# A minibinder against the iron-binding protein IscA

The binder covers two stretches of β-strand, a neighbouring helix and several loops on IscA, an Fe-S cluster assembly protein from Micrococcales. This surface is largely hydrophobic, with charged residues around it.

Target: MLTVTDNAQAAVKGLTADQTLPESAGLRLSLADDPGKLEVAVVSQPQPTDQVVAGSDANVYVAEDCAEVLEDQTLDAGQTADGIGFSLVPQHAG

Starting binder, 76 residues: SKERLKELKREYEPKLRRKIKRAREENGPKNGYKPPVIFSVDDIKEEASGEDADELIKWLKERAKEYGAKFAWLYQ

Predicted structure:
Amino acid sequence: MLTVTDNAQAAVKGLTADQTLPESAGLRLSLADDPGKLEVAVVSQPQPTDQVVAGSDANVYVAEDCAEVLEDQTLDAGQTADGIGFSLVPQHAG
Amino acid sequence: SKERLKELKREYEPKLRRKIKRAREENGPKNGYKPPVIFSVDDIKEEASGEDADELIKWLKERAKEYGAKFAWLYQ
């Protein structure tokens, strides 16, 4: 199951911190049109078939079509030279 | 090359506008809302090399800011 670090939770909260967004707003990961590529977007609510990532204070949603790809991944985030960045890191690093 | 970078900007401008449009449709057009847009660095580096990729990355960040959008990256 995809896990979400404290850094990524903070980043999602920053992206969804808008009083006009509903409480269900969150970050959604799905497959992009390009093979093997991911799409990441802020959404106001999950799709009916999305997984809701457990253990995250911020709302993180995983589309059904990418759940298997993300099964062994961790969503992390941090500041980069070009702004905030999200990254996917294997849970089993050795 | 200036010509390749110009082509990349032509390609990415509509991608950026579509992301912003979808975010605003999700929550409607509201003053003060800064729609967040996320682009994959790895995708850009597959289409552009070296300085062109770096310049496109910087241009996208600045262009999103001009549209009043929040910008973030995805690394895979």

Initially, the binder's second strand pairs with the backbone of target Ile84, Phe86 and Leu88, while binder Ile38 and Leu74 rest against target Val40. All structures and binding effects here are computed, not measured. Each variant is made from the baseline, the best design so far.

## Gly32→Ser/Pro36→Thr

Predicted binding after these replacements is better than that of the starting design, and both are kept. Thr36 touches target Leu15 and Val42 as proline did, while Ser32 only grazes target Thr20. Binder Lys61 gains a salt bridge to target Asp82, but the local contacts hardly explain the improvement.

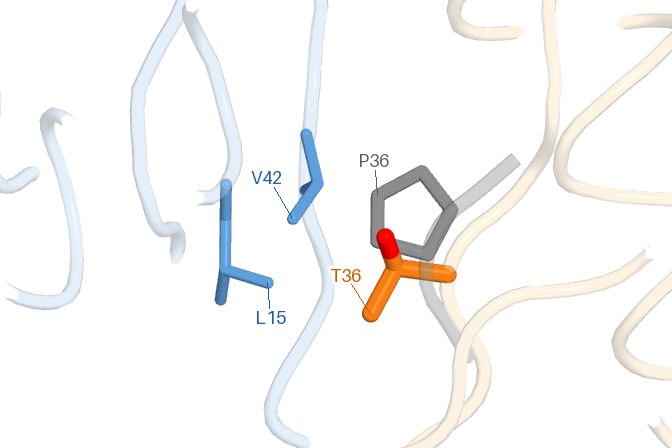
Pro36→Thr beside target Leu15 and Val42, with the old side chain gray, the new one orange and target residues blue. Dashes in these pictures mark polar contacts in a single prediction; some don't hold up in repeat predictions, and the text doesn't count them.

## Lys6→Arg/Pro14→Ala/Pro29→Leu/Lys30→Pro

This set leaves a far stronger predicted binder, which becomes the baseline. Two previously unengaged loop positions now reach the target: Leu29 covers its Val42, Val43 and Ser44, and Pro30 meets its Leu21. Binder Lys15 and Arg22 also gain salt bridges. Positions 6 and 14 make no lasting contact, so hydrophobic burial by the loop is the likeliest explanation, though no replacement is isolated.

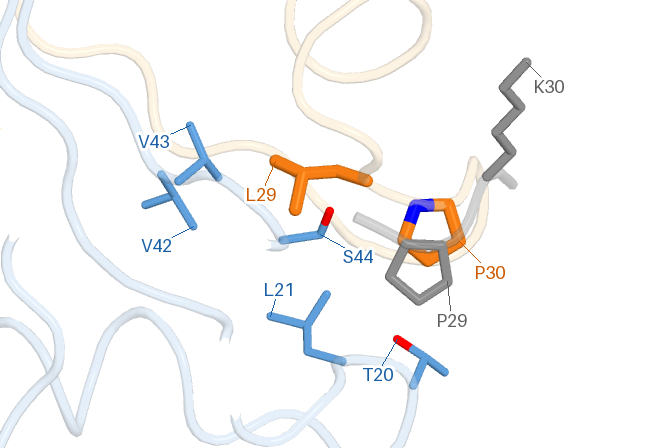
Pro29→Leu/Lys30→Pro near target Leu21, Val42, Val43 and Ser44, with the old binder superposed on the new pose.

## Arg22→Glu/Tyr75→Leu

Against the baseline, this pair likely loses heavily on binding. Arg22 bridges target Asp33 and Glu39, whereas glutamate puts a like charge beside the latter. Leu75 keeps tyrosine's backbone hydrogen bond to target Phe86 but loses the one to Leu88. Repulsion and shorter strand pairing may both contribute.

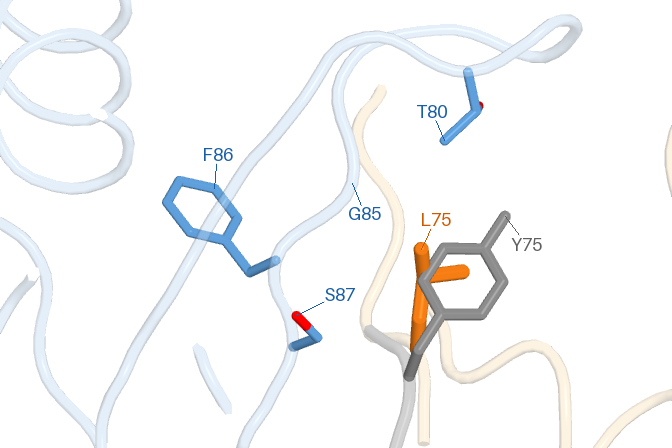
Tyr75→Leu beside target Thr80, Gly85, Phe86 and Ser87.

## Lys15→Asp/Ser32→Val/Ile38→Leu/Glu46→Pro

In the model, these replacements render the binder far less sticky. The variant cannot be placed reliably, so its contacts are unknown. Plausibly, Asp15 repels lysine's former partner, target Asp34, while Pro46 disturbs the binder's second helix and Leu38 alters the fit against target Val40.

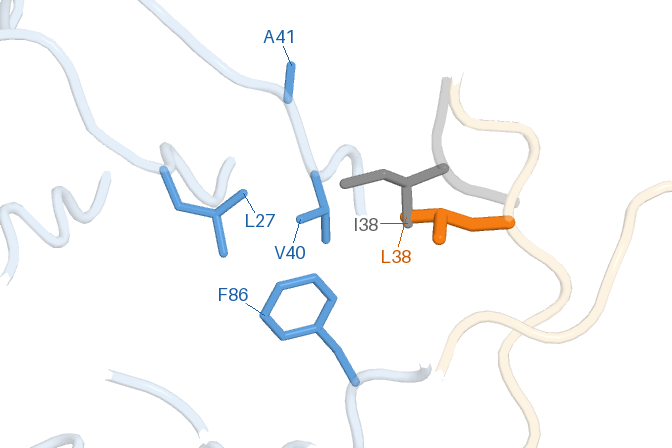
Ile38→Leu near target Leu27, Val40, Ala41 and Phe86, with the variant superposed on the earlier pose.

## Gly28→Tyr/Leu29→Trp

Compared with the baseline, this pair produces looser predicted binding. Trp29 retains leucine's partners and adds target Leu21, Pro22 and Ala25, while Tyr28 reaches target Gln45. However, binder Asn27 exchanges its backbone pairing with target Ser44 for other hydrogen bonds, and binder Arg22 loses target Glu39. The extra bulk may distort the loop.

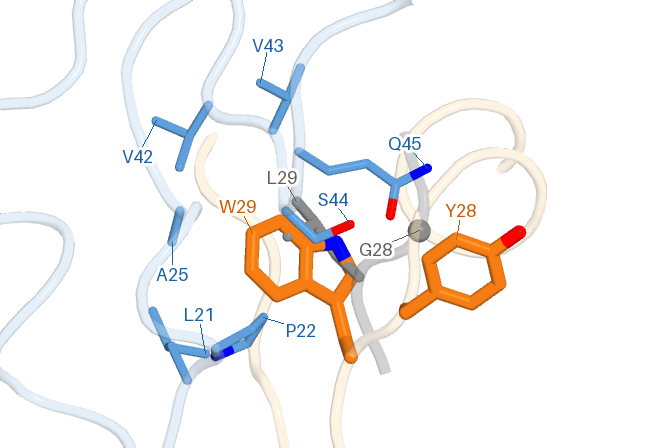
Gly28→Tyr/Leu29→Trp among target Leu21, Pro22, Ala25 and Val42 through Gln45.

## Arg24→Tyr/Phe71→Val

Adding these replacements should make binding tighter, and both join the baseline. Neither position holds the target before or after; the only gain is binder Ile38 touching target Ala41. An adjustment within the binder's fold is possible, but the contacts do not establish a cause.

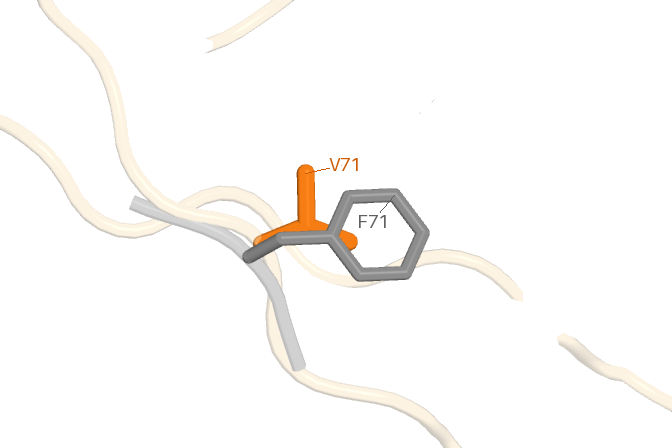
Phe71→Val, with no target residue near enough to draw.

## Glu13→Asp/Glu47→Leu

Predicted binding after this pair is on par with the baseline, which stays unchanged. Both helical positions lack lasting target contacts with either side chain, consistent with a neutral result.

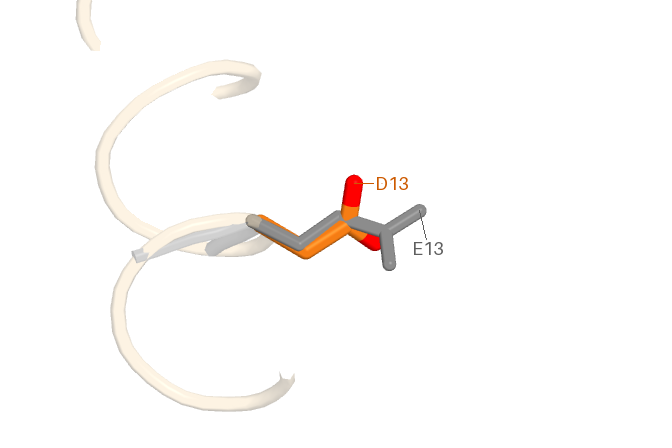
Glu13→Asp, with no target residue within drawing range.

## Tyr33→Trp/Lys61→Pro

These replacements leave an equally good predicted binder and are not kept. Trp33 still covers target Asp18, Leu21 and Val42, but lacks tyrosine's hydrogen bond to the target's Leu15 backbone. Pro61 gives up the salt bridge to target Asp82. Both polar links appear dispensable here.

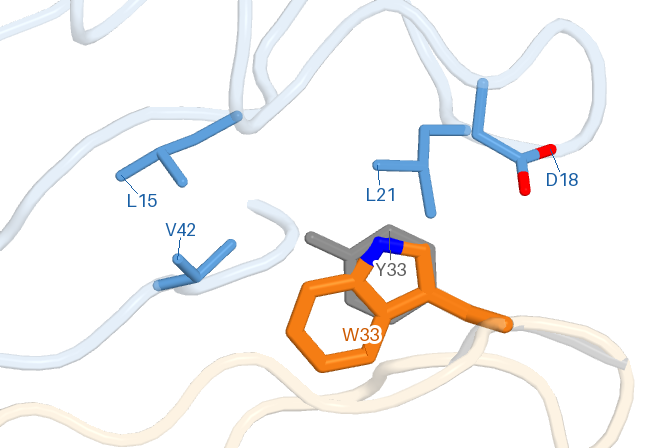
Tyr33→Trp beside target Leu15, Asp18, Leu21 and Val42.

## Ala14→Lys/Leu29→Pro

This variant likely loses to the baseline by a wide margin. Position 14 remains out of contact, but Pro29 abandons target Val42, Val43 and Ser44, and binder Pro30 leaves target Leu21. That supports the idea that the loop is an anchor.

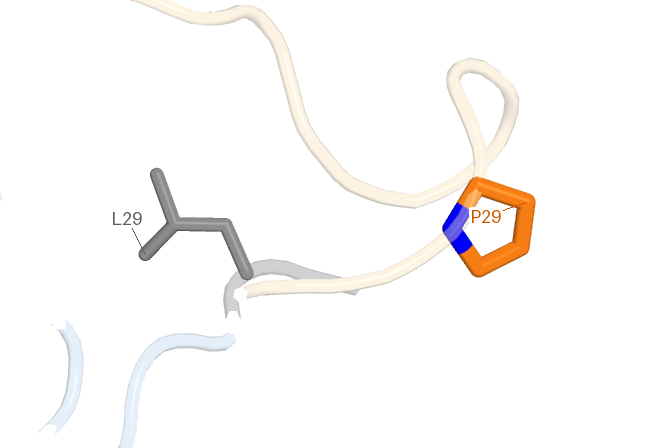
Leu29→Pro, with the old binder superposed on the new pose and no target residue near enough to draw.

## Lys15→Gln/Leu29→Thr

As modelled, this pair makes the binder less sticky. Gln15 loses the salt bridge to target Asp34. Thr29, smaller and more polar than leucine, holds none of its contacts, and binder Pro30 again leaves target Leu21. Either replacement could be responsible.

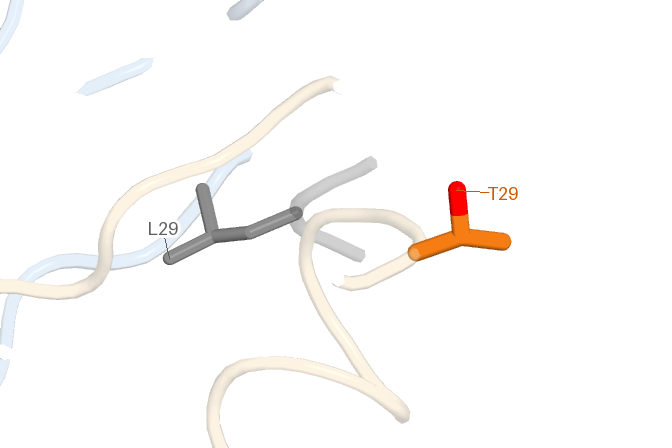
Leu29→Thr, with the old binder overlaid on the new pose and no target residue within drawing range.

## Leu29→Phe/Ile38→Phe/Trp73→Tyr/Tyr75→Phe

Together these produce much looser computed binding than the baseline. Strand pairing survives, Phe29 adds target Leu21, and Phe38 adds target Leu27 and Phe86. Yet Tyr73 loses tryptophan's hydrogen bond to the target's Asp82 backbone, and binder Lys15, Pro30 and Tyr33 each lose an interaction. The larger rings at 29 and 38 may unsettle the overall fit.

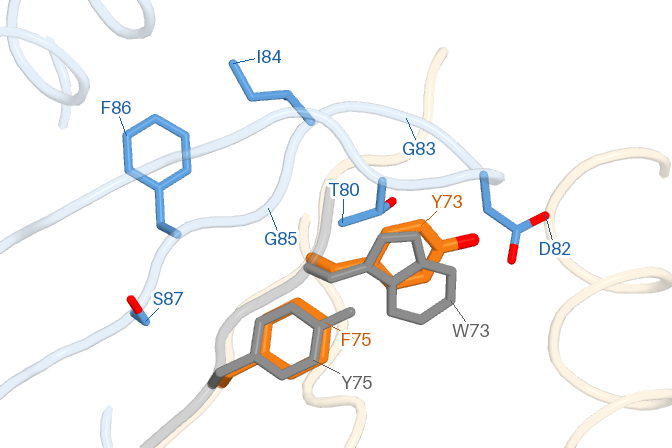
Trp73→Tyr/Tyr75→Phe along target Thr80 and Asp82 through Ser87.

## Lys19→Arg/Asp43→Glu/Ile57→Ser/Ala72→Gly

Adding this set should make little difference to binding, and the baseline stands. Positions 19 and 43 lose salt bridges to target Glu39 and Lys37, while Ser57 and Gly72 withdraw from target Asp82 and Ile84. New contacts, including binder Ile38 against target Phe86, may compensate.

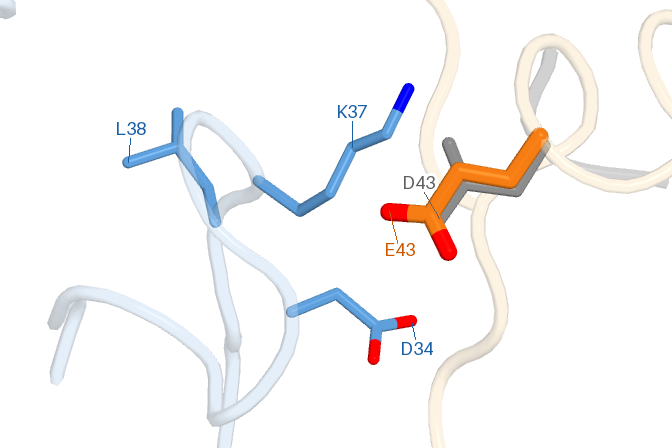
Asp43→Glu near target Asp34, Lys37 and Leu38.

## Lys19→Leu/Arg22→Ile/Tyr33→Arg/Asp43→Tyr

Predicted binding here is worse than the baseline's. Arg33 gains a salt bridge to target Asp18 but no longer covers Val42. Bridges to target Asp34, Lys37 and Glu39 disappear, and binder Leu29 slips off target Val43 and Ser44. The new charge pair apparently cannot repay those losses.

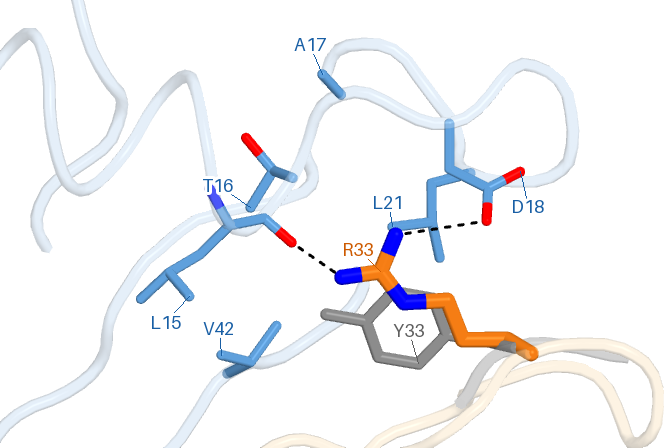
Tyr33→Arg beside target Leu15, Asp18, Leu21 and Val42.

## Asn27→Asp/Glu46→Met/Leu74→Arg/Gln76→Arg

These replacements leave a far weaker predicted binder, with no trustworthy pose from which to read contacts. In the baseline, Leu74 sits among target Val40, Phe86 and Leu88. Burying arginine's charge there would probably be costly, although the other replacements may contribute.

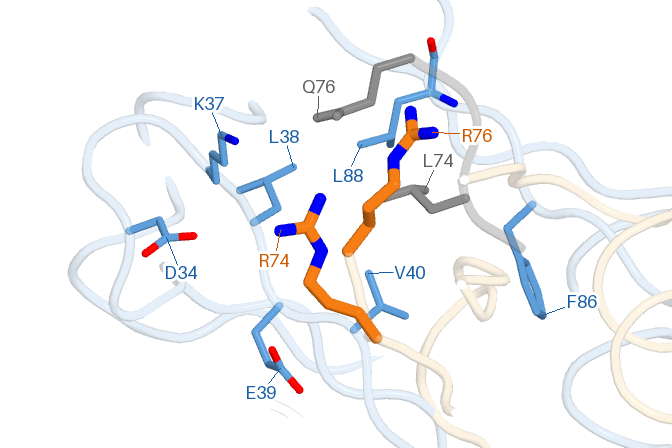
Leu74→Arg/Gln76→Arg near target Leu38, Val40, Phe86 and Leu88, with the variant superposed on the earlier pose.

## Ser32→Ala/Tyr75→Phe

This pair likely ties with the baseline on binding and is not carried forward. Ala32 gives up only a glancing touch on target Thr20. Phe75 preserves both the strand pairing and the contacts with target Thr80 and Gly85, suggesting that tyrosine's hydroxyl is unnecessary.

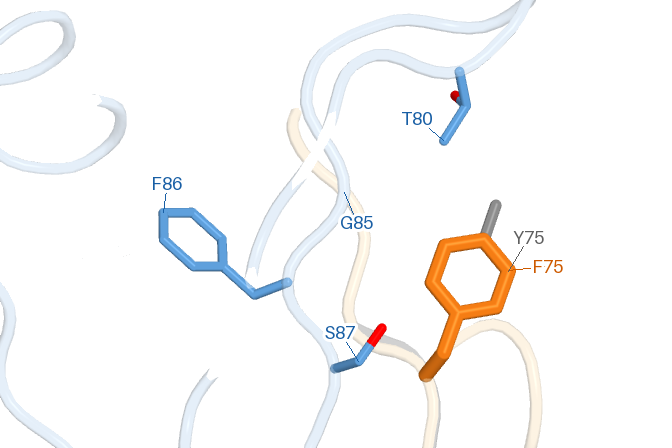
Tyr75→Phe beside target Thr80, Gly85, Phe86 and Ser87.

## Ile38→Met/Tyr75→Trp

In the model, these replacements render the binder less sticky. Met38 trades target Ala41 for Leu27 and Phe86. Trp75 shifts from target Thr80 and Gly85 to Ser87, and both it and binder Leu74 lose target Leu88. The indole may be too large for the strand's end to seat properly.

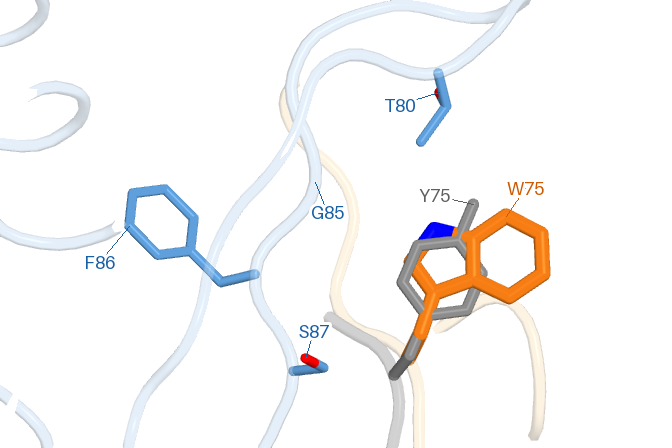
Tyr75→Trp beside target Thr80, Gly85, Phe86 and Ser87.

## Arg22→Asn/Glu46→Gly

This pair produces equivalent predicted binding, so the baseline is retained. Arg22 only brushes target Glu39 in this baseline, leaving asparagine little to lose. Target Lys37 loses its salt bridges with binder positions 43 and 46, which suggests they add little.

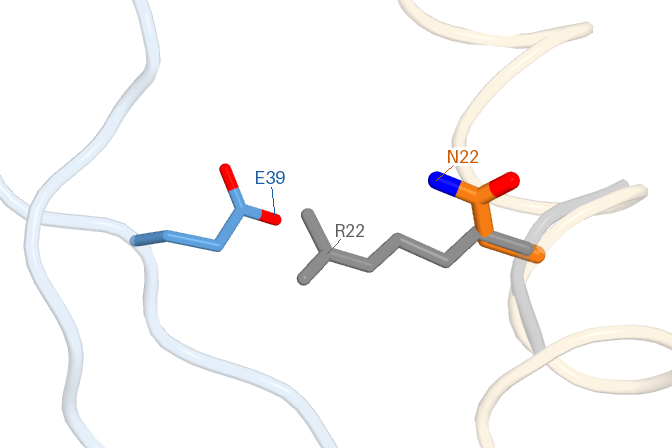
Arg22→Asn near target Glu39.

## Leu29→Gly/Asp43→Glu

Adding these replacements should make binding much weaker. Glycine has no side chain to cover target Val42, Val43 and Ser44, and binder Asn27 loses its backbone pairing with that serine. Glu43 loses the bridge to target Lys37 but was tolerated in an earlier combination, so suspicion falls on position 29.

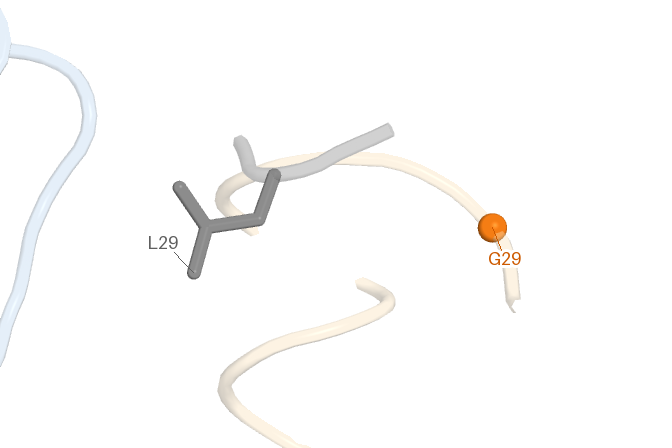
Leu29→Gly, with the old binder superposed on the new pose and no target residue near enough to draw.

## Leu74→Pro/Tyr75→Asp

Predicted binding after this pair is far worse than the baseline's. Pro74 surrenders leucine's packing against target Val40, Phe86 and Leu88. Asp75 loses target Thr80 and Gly85, along with the backbone bond to Leu88. Proline and aspartate are both poor strand formers, so geometry probably suffers along with hydrophobic burial.

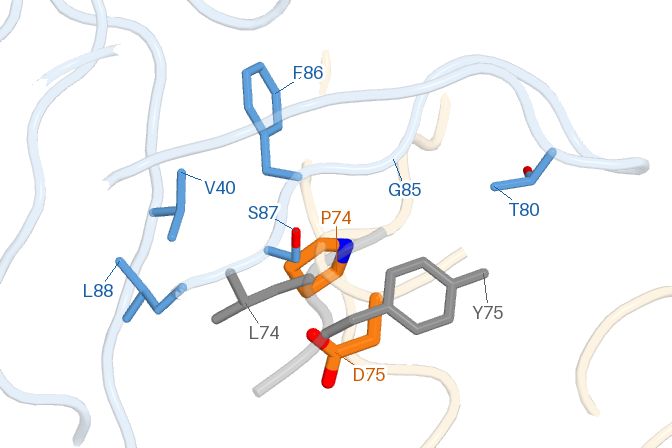
Leu74→Pro/Tyr75→Asp beside target Val40, Thr80 and Gly85 through Leu88.

## The final design and what IscA asks of a binder

The best design combines Gly32→Ser/Pro36→Thr, Lys6→Arg/Pro14→Ala/Pro29→Leu/Lys30→Pro and Arg24→Tyr/Phe71→Val. It is predicted to bind far better than the start, with a confidently modelled interface.

Final binder: SKERLRELKREYEAKLRRKIKRAYEENGLPNSYKPTVIFSVDDIKEEASGEDADELIKWLKERAKEYGAKVAWLYQ

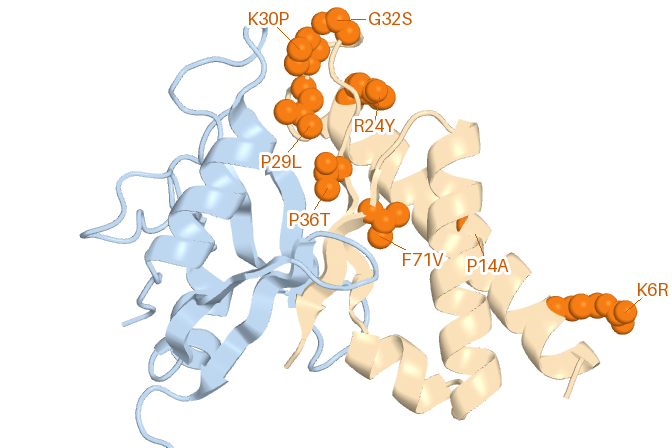
The final complex, with the target pale blue, the binder pale orange and side chains that differ from the start as orange spheres.

The predictions favor two anchors, although each position's role is inferred from combined replacements. One is the binder's loop, with Leu29 over target Val42 through Ser44, Pro30 against target Leu21, Asn27 paired with target Ser44, and an aromatic residue at 33. The other is the strand from Trp73 to Tyr75, paired with the target's backbone, with leucine at 74 filling the hydrophobic patch and tyrosine or phenylalanine at 75. Between them, isoleucine is favored at binder position 38, against target Val40 and Ala41.

The surrounding salt bridges appear more negotiable, though acids at binder positions 15 and 22, facing acidic target residues, occur only in much poorer variants. The predictions also argue against shrinking or enlarging Leu29, adding bulk at 38 or 75, and putting charge or proline at 74 or 75. They favor side chains that keep both anchors seated over those that simply touch more of the target.